# An antibody Fv against a sunflower kinase

The target is a non-specific serine/threonine protein kinase from Helianthus annuus, possibly a single domain of it: MCKMGKMKKLLMIQNNFTGGLPENYASCTSLIRLRVKNNSLSGRVPFGIWSLPNLGITDLEMNQFEGQVGRNIGEAKSLAHLFLANNRFSGELPMEISNASSMVEIRLTSNLFSGEIPVILVA

The starting Fv, numbered sequentially along its heavy (H:) and light (L:) chains, is: VH: QVQLVESGAEVKKPGSSVKVSCKASGGSFRKSIFSWVRQAPGQGPEWMGGINLSERTAKYAPKFQGRVTITADDFAGTVYMELSSLRSEDTAMYYCAKIDGDYFYEYMDVWGKGTTVTVSS VL: QSVLTQPPSVSAAPGQKVTISCSGSSSNIFFFDVSWYQQLPGTAPKLLIYDDNRRPSGIPDRFSGSKSGTSATLGITGLQTGDEADYYCGTGNLRLLPQVVFGGGTKLTVL

Folding the sequences together gives this model.
């Protein structure tokens, strides 16, 4: 899938895909956009996805993803859009999210998140 | 195969509104993303905003936020751009364009011929 | 005050080669794919190059695109008088406002 580290865009919006995100996507450092909105994907997002260095848009909305946002998201220096709405994500947002200095828009609606909202997320 | 036709040229007074239509034929209208781009005489294109019909969302450039509204009529296959509180600086050619991709920052593969809006007293 | 900087004009004789630059930043050209548009006098813009270096069907291979870091380049070889036009680069903007940005344009004159 990653084509020897050359793949930049993975766009699969509005399909019927099932199962989890493949673990090998977590090492695709060339990836700049990941959009799998509106499928039947499930399971935990591979930990390395949260920290991909060139990924600017992560759109996982309208699936059945579960688990927590990884603390390594603070290493995601290019991440500007984090769209997680309408999933089963849970737990607290990691404080490290405030270290993702390119962040512009975050969508978390209709999930199972709990705990305190990190101060830096308040616009 | 996709073709875009804007409504005819308009002359408007300052302070009024204009609503330009863009009839799309061919392609899959309900899955399409359209942009509105204007071009003042002797200047380059300027993105005003767009509408993503598969997500049913519209986005606007900050310069136009509050004055522009972009809507669509699925039965008519038509996108609309309404610009209010017109000023002489709004005199320009207005284009609709179709995005090839699934977000506003993808490239514009089909453009309409454009329509002139002239704002004068 | 264009976000993307292009030279205002370039010129060359028929049969020659020109390049047109488009300078941006890490928040636009580096991050997003670049497209190039040709605008013949009195007409709407037309897509010449997408995804940095790809040509739509019907665009001859004497038009080419490339990108290095925060700069993009349109190359035109075998210049013809019909290539006389304005050329614009366009790309996304990582910041929300505005989400799409264009260069100020380059007028190509074929002498």
């Amino acid at each position: 899938m990653c084509k020897m580290g050359k793949m930049k865009k993975l766009l699969m919006i509005q399909n019927n895909f099932t199962g989890g995100l493949p673990e090998n996507y977590a090492s695709c450092t060339s990836l700049i956009r990941l959009r799998v909105k509106n499928n039947s994907l499930s399971g935990r997002v591979p930990f390395g996805i949260w920290s991909l260095p060139n990924l600017g848009i992560t759109d996982l909305e309208m699936n059945q993803f579960e688990g927590q946002v990884g603390r390594n998201i603070g290493e995601a220096k290019s991440l500007a859009h984090l769209f997680l709405a309408n999933n089963r994500f849970s737990g607290e947002l990691p404080m490290e999210i405030s270290n993702a200095s390119s962040m512009v828009e975050i969508r978390l609606t209709s999930n199972l998140f709990s705990g305190e909202i990190p101060v830096i997320l308040v616009a | 195969q996709v073709q875009l036709v804007e409504s005819g040229a308009e002359v408007k007074k300052p302070g009024s509104s204009v609503k330009v239509s863009c009839k799309a034929s061919g392609g899959s209208f309900r899955k399409s993303i359209f942009s509105w781009v204007r071009q003042a005489p002797g200047q380059g294109p300027e993105w005003m905003g767009g509408i993503n019909l598969s997500e049913r969302t519209a986005k606007y450039a900050p310069k136009f936020q509050g004055r522009v509204t972009i809507t669509a009529d699925d039965f008519a296959g038509t996108v609309y751009m309404e610009l209010s509180s017109l000023r002489s600086e709004d005199t320009a050619m207005y284009y609709c364009a179709k995005i090839d991709g699934d977000y506003f920052y993808e490239y514009m593969d089909v453009w309409g011929k454009g329509t002139t809006v002239t704002v004068s007293s | 005050q264009s976000v993307l900087t292009q030279p205002p004009s370039v010129s060359a004789a028929p049969g020659q080669k020109v390049t047109i630059s488009c300078s941006g930043s890490s928040s636009n050209i580096f991050f997003f794919d670049v497209s190039w548009y040709q605008q013949l006098p009195g007409t709407a813009p037309k897509l010449l190059i997408y995804d940095d270096n790809r040509r739509p069907s019907g665009i001859p291979d004497r038009f080419s695109g490339s990108k290095s870091g925060t700069s993009a380049t349109l190359g035109i070889t075998g210049l013809q008088t019909g290539d006389e036009a304005d050329y614009y680069c366009g790309t996304g903007n990582l910041r929300l406002l505005p989400q799409v940005v264009f260069g100020g344009g380059t007028k190509l004159t074929v002498l």

All structures here are models, so every effect on binding is a prediction rather than a measurement.

## 1. H:lysine 59 to leucine

In CDR-H2, H:Lys59 forms a salt bridge with target Glu105 while lying near the like-charged Arg107. The leucine variant is predicted to bind less tightly than the parent sequence. It has no reliable pose, but the bridge probably outweighs any repulsion that leucine relieves.

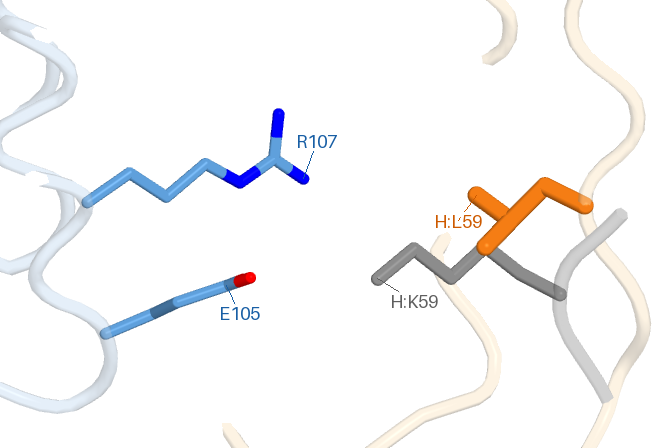
H:lysine 59 to leucine beside target Glu105 and Arg107, with the old side chain gray, the new one orange and target residues blue. Dashes in these pictures mark polar contacts in a single prediction; some don't hold up in repeat predictions, and the text doesn't count them.

## 2. H:tyrosine 103 to alanine

H:Tyr103, in CDR-H3, rests against target Arg35. The predicted outcome for alanine is essentially no change in affinity. Alanine makes no persistent contact, so the ring seems to contribute little in this pose.

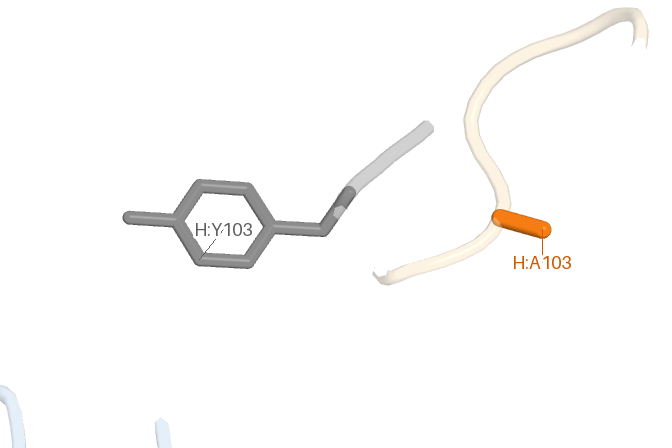
H:tyrosine 103 to alanine, with no target residue near enough to show.

## 3. L:phenylalanine 30 to tyrosine

L:Phe30, in CDR-L1, has no stable partner on the target. With tyrosine introduced, modelled affinity holds steady. The new ring meets target Ile32, and H:Glu55 gains a salt bridge to Arg107, yet these additions bring no evident advantage.

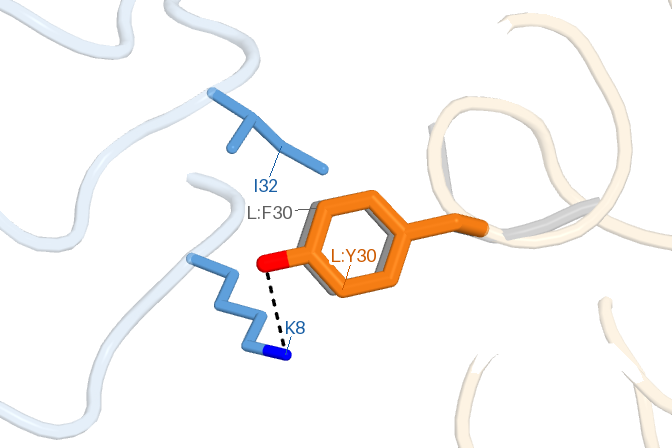
L:phenylalanine 30 to tyrosine beside target Lys8 and Ile32.

## 4. L:aspartate 51 to histidine

L:Asp51, in CDR-L2, pairs with target Lys9. The histidine variant is expected to bind more weakly than the parent sequence. Its pose is uncertain, but a largely neutral imidazole is probably a poor replacement for a carboxylate facing lysine.

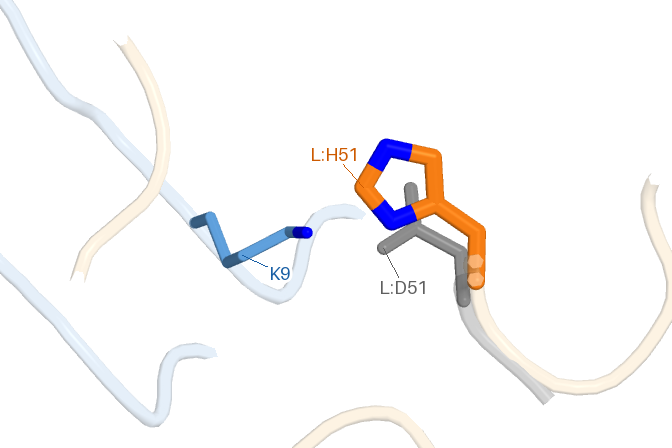
L:aspartate 51 to histidine beside target Lys9.

## 5. L:leucine 96 to tyrosine

L:Leu96, in CDR-L3, only grazes target His81, Val104 and Glu105. For tyrosine, the prediction is unchanged affinity. The larger ring finds no lasting contact, which suggests a position peripheral to the interface.

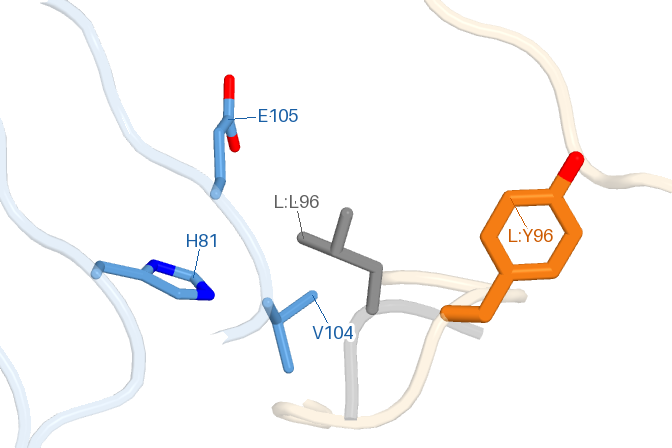
L:leucine 96 to tyrosine near target His81, Val104 and Glu105.

## 6. L:leucine 96 to histidine

The same loosely engaged leucine now gives way to a polar ring. With histidine in place, computed affinity stays about level. Histidine does not settle against the target, and a new backbone hydrogen bond between L:Leu94 and target His81 yields no clear gain.

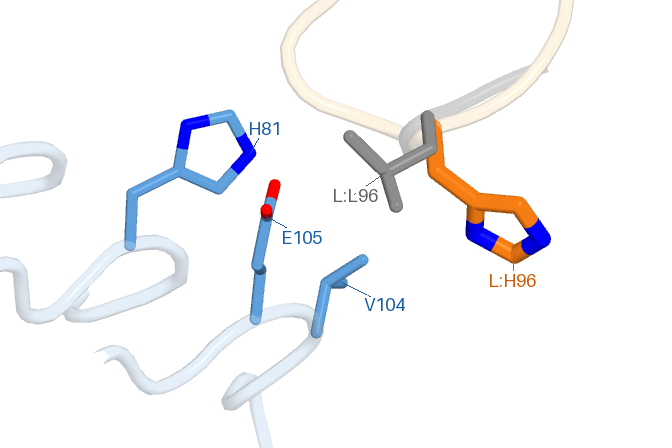
L:leucine 96 to histidine near target His81, Val104 and Glu105.

## 7. H:glutamate 55 to glutamine

H:Glu55, in CDR-H2, forms salt bridges with target Arg35 and Lys37, close to the acidic Asp59. The glutamine variant is predicted to bind less tightly than the parent sequence. No dependable pose emerges. Because glutamine keeps nearly the same shape, the missing negative charge is the likely cause.

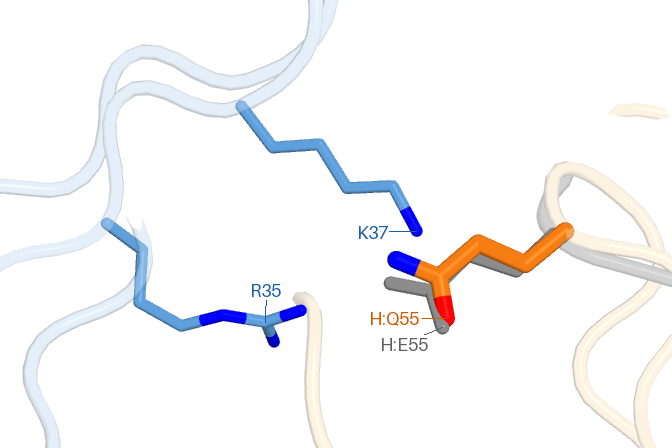
H:glutamate 55 to glutamine beside target Arg35 and Lys37.

## 8. L:aspartate 51 to phenylalanine

This substitution puts a hydrophobic ring in place of the aspartate paired with target Lys9. The predicted outcome is a loss of affinity. The model again cannot place the binder with confidence. Both replacements at this position remove the carboxylate, pointing to the ion pair as its useful feature.

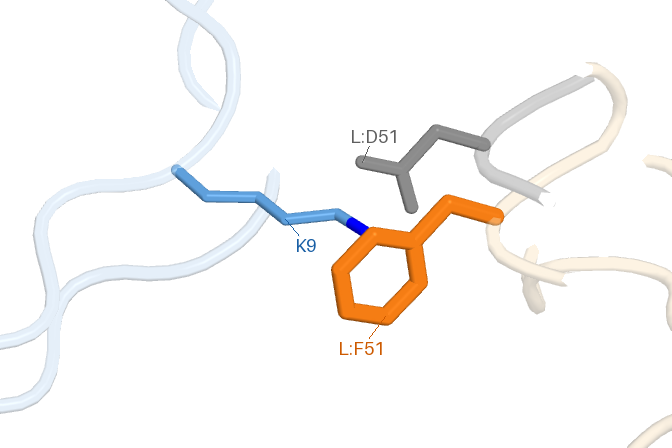
L:aspartate 51 to phenylalanine beside target Lys9.

## 9. L:leucine 96 to glycine

Here the side chain that skims target His81, Val104 and Glu105 is removed altogether. With glycine introduced, expected affinity holds steady. Only a faint contact with Val104 remains. Aromatic, polar and absent side chains all fare alike, so this position apparently carries little of the interaction.

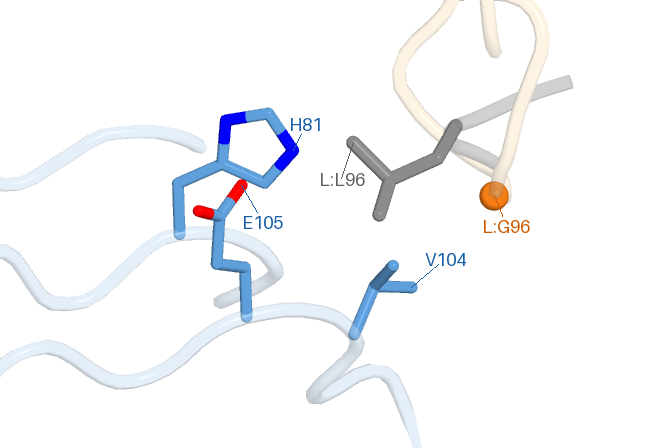
L:leucine 96 to glycine near target His81, Val104 and Glu105.

## 10. L:leucine 94 to aspartate

L:Leu94, in CDR-L3, lies against target Ala80. The aspartate variant is predicted to bind far less tightly than the parent sequence. It lacks a trustworthy pose. A carboxylate pressed against a methyl group would shed water without gaining a charged partner, a plausible source of the penalty.

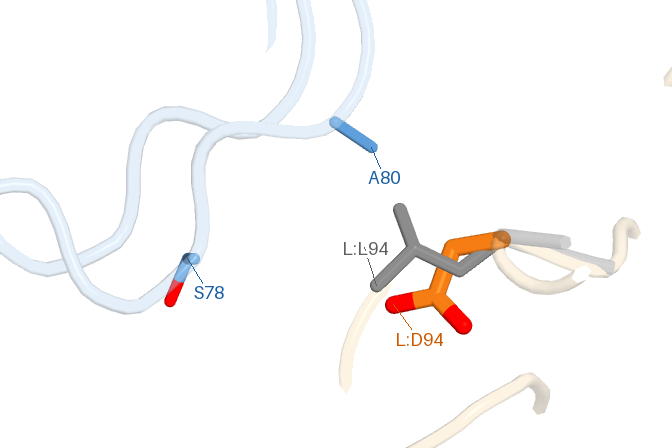
L:leucine 94 to aspartate beside target Ser78 and Ala80.

## 11. L:proline 98 to leucine

L:Pro98, also in CDR-L3, makes no sustained contact with the target. The predicted outcome for leucine is a large gain of affinity, and this variant becomes the parent sequence.

Leucine makes no sustained contact either, but the pose shifts: H:Tyr103 now packs against target Ile13, and L:Phe31 against Arg33 and Ile57. The benefit therefore appears indirect. Proline restricts backbone geometry, and replacing it may let the loop, and with it the whole Fv, seat more favorably.

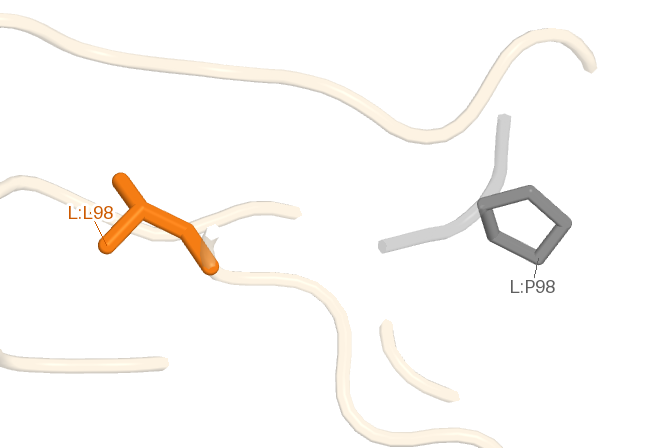
L:proline 98 to leucine, with no target residue near enough to show.

## 12. L:leucine 97 to asparagine

In the new parent sequence, L:Leu97 of CDR-L3 nestles against target Ile57, His81 and Phe83. With asparagine introduced, modelled affinity falls steeply.

Asparagine leaves this patch and the pose shifts. H:Asp102 gains a salt bridge to target Arg35 and H:Tyr103 moves onto the same arginine, but the three contacts just gained by H:Tyr103 and L:Phe31 vanish. A polar amide is probably ill suited to this largely nonpolar surface.

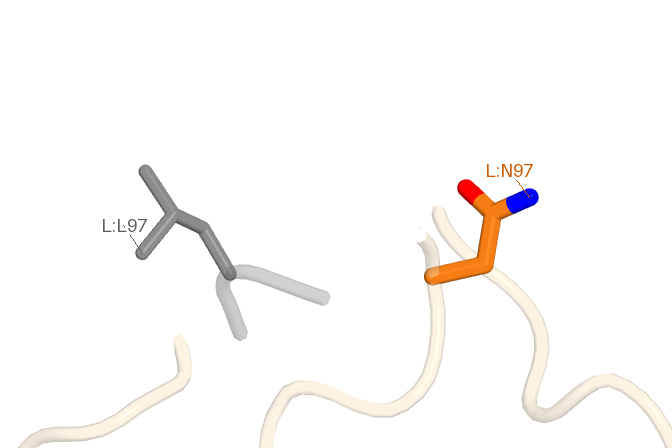
L:leucine 97 to asparagine, with no target residue near enough to show.

## 13. L:phenylalanine 32 to alanine

L:Phe32, in CDR-L1, covers target Arg33 and Ile57. The alanine variant is expected to bind much more weakly than the parent sequence.

Alanine scarcely reaches Arg33. L:Phe31 picks up target Asn54 but loses Arg33, while the H:Lys59 bridge to Glu105 and a hydrogen bond from H:Tyr105 to Arg35 also disappear. The ring seems both to supply local packing and to steady distant contacts.

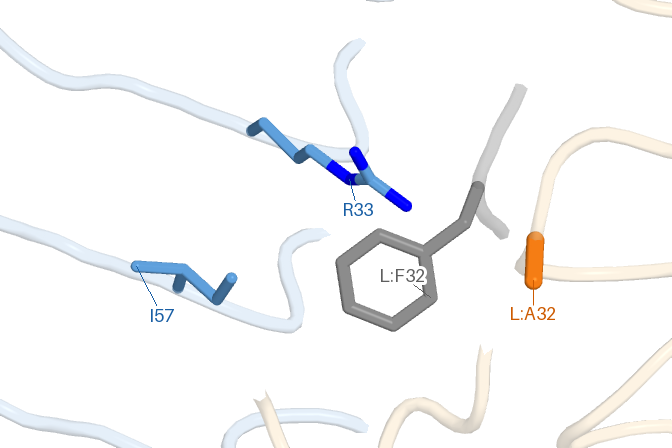
L:phenylalanine 32 to alanine beside target Arg33 and Ile57.

## 14. L:leucine 97 to glutamate

An acidic side chain now replaces the leucine lying on target Ile57, His81 and Phe83. The prediction is a large loss of affinity.

Glutamate holds no stable contact, and the binder shifts again. H:Tyr103 trades target Ile13 for Arg35, and L:Phe31 leaves Arg33. Since the neutral asparagine is also heavily penalized, lost hydrophobic packing is a likelier explanation than charge alone.

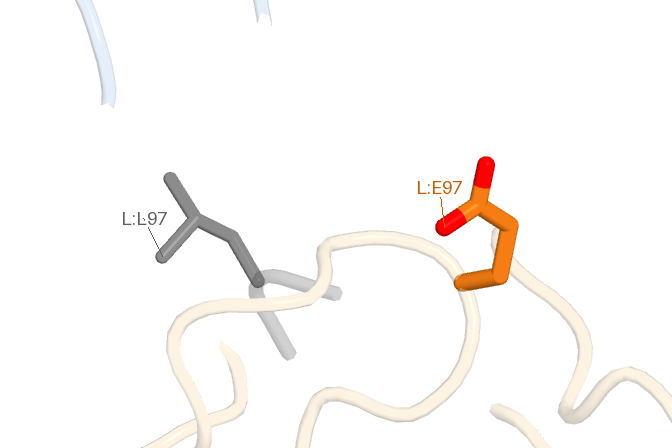
L:leucine 97 to glutamate, with no target residue near enough to show.

## 15. H:glutamate 55 to tyrosine

In the current parent sequence, H:Glu55 bridges target Lys37 and Arg107, near the like-charged Glu61. With tyrosine in its place, computed affinity drops sharply. The pose is unresolved. As with glutamine, losing the charge is the probable cause, although the ring's bulk may add to the cost.

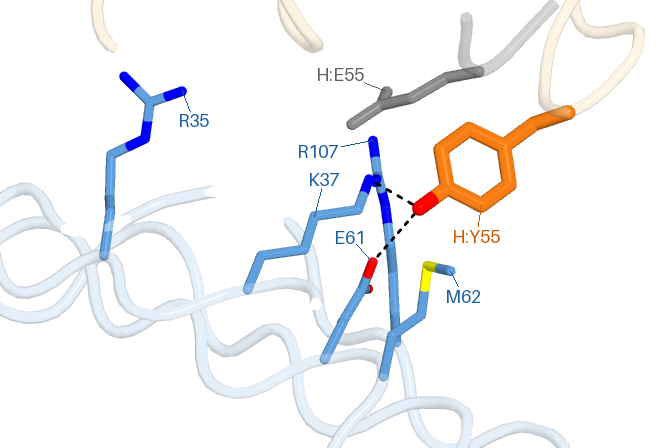
H:glutamate 55 to tyrosine among target Arg35, Lys37, Glu61, Met62 and Arg107.

## 16. L:leucine 94 to isoleucine

L:Leu94 still rests on target Ala80 and now also shares a backbone hydrogen bond with His81. The isoleucine variant is predicted to bind more tightly than the parent sequence, and the substitution is retained.

Isoleucine keeps the hydrogen bond but packs against target Gly56 and Ile57. L:Phe30 gains contacts with Ile32 and Asn54, while L:Phe31 exchanges its packing on Arg33 and Ile57 for a backbone hydrogen bond to Arg33. Branching nearer the backbone probably improves the fit while preserving the nonpolar character that aspartate lacks.

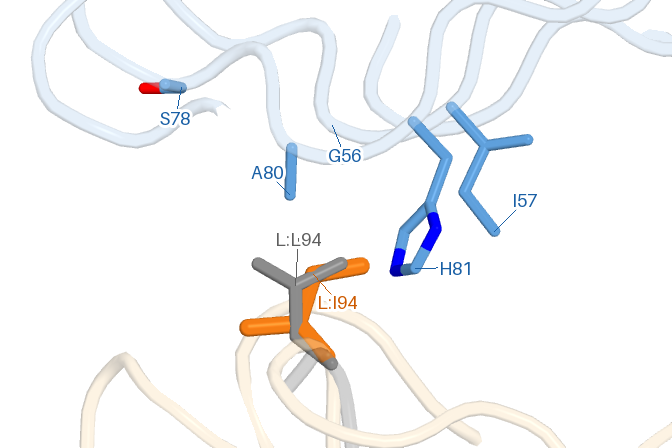
L:leucine 94 to isoleucine beside target Gly56, Ile57, Ser78, Ala80 and His81.

## What the predictions favor

The best design combines L:proline 98 to leucine with L:leucine 94 to isoleucine. It has a confidently modelled interface and is predicted to bind far more tightly than the starting Fv.

Its sequence is: VH: QVQLVESGAEVKKPGSSVKVSCKASGGSFRKSIFSWVRQAPGQGPEWMGGINLSERTAKYAPKFQGRVTITADDFAGTVYMELSSLRSEDTAMYYCAKIDGDYFYEYMDVWGKGTTVTVSS VL: QSVLTQPPSVSAAPGQKVTISCSGSSSNIFFFDVSWYQQLPGTAPKLLIYDDNRRPSGIPDRFSGSKSGTSATLGITGLQTGDEADYYCGTGNIRLLLQVVFGGGTKLTVL

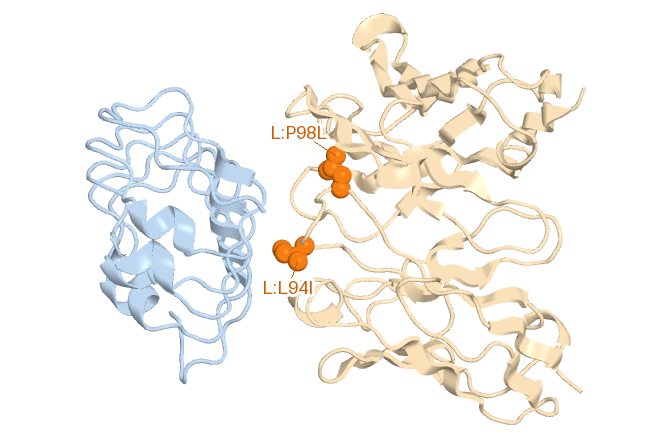
The final complex, with the target pale blue, the binder pale orange and the side chains that differ from the start as orange spheres.

The predictions favor hydrophobic side chains around target Ile57: leucine at L:97 reaching His81 and Phe83, an aromatic ring at L:32 extending over Arg33, and isoleucine at L:94 beside Gly56. Leucine is preferred to proline at L:98, apparently through its effect on the pose.

They also favor complementary charges, with glutamate at H:55 facing target Lys37 and Arg107, and lysine at H:59 facing Glu105. Aspartate at L:51 matters in the starting pose, although in the final model only L:Asp33 bridges Lys9. That bridge and the one from H:Glu106 to target Arg33 remain untested by substitution.

L:96 and L:30 tolerate the substitutions tried on the starting Fv. So does H:103, but its tyrosine later packs against target Leu11, Met12 and Ile13, so that tolerance may not persist. The changes to avoid are neutralizing the tested salt bridges, trimming L:Phe32, and placing polar or acidic side chains at L:94 or L:97.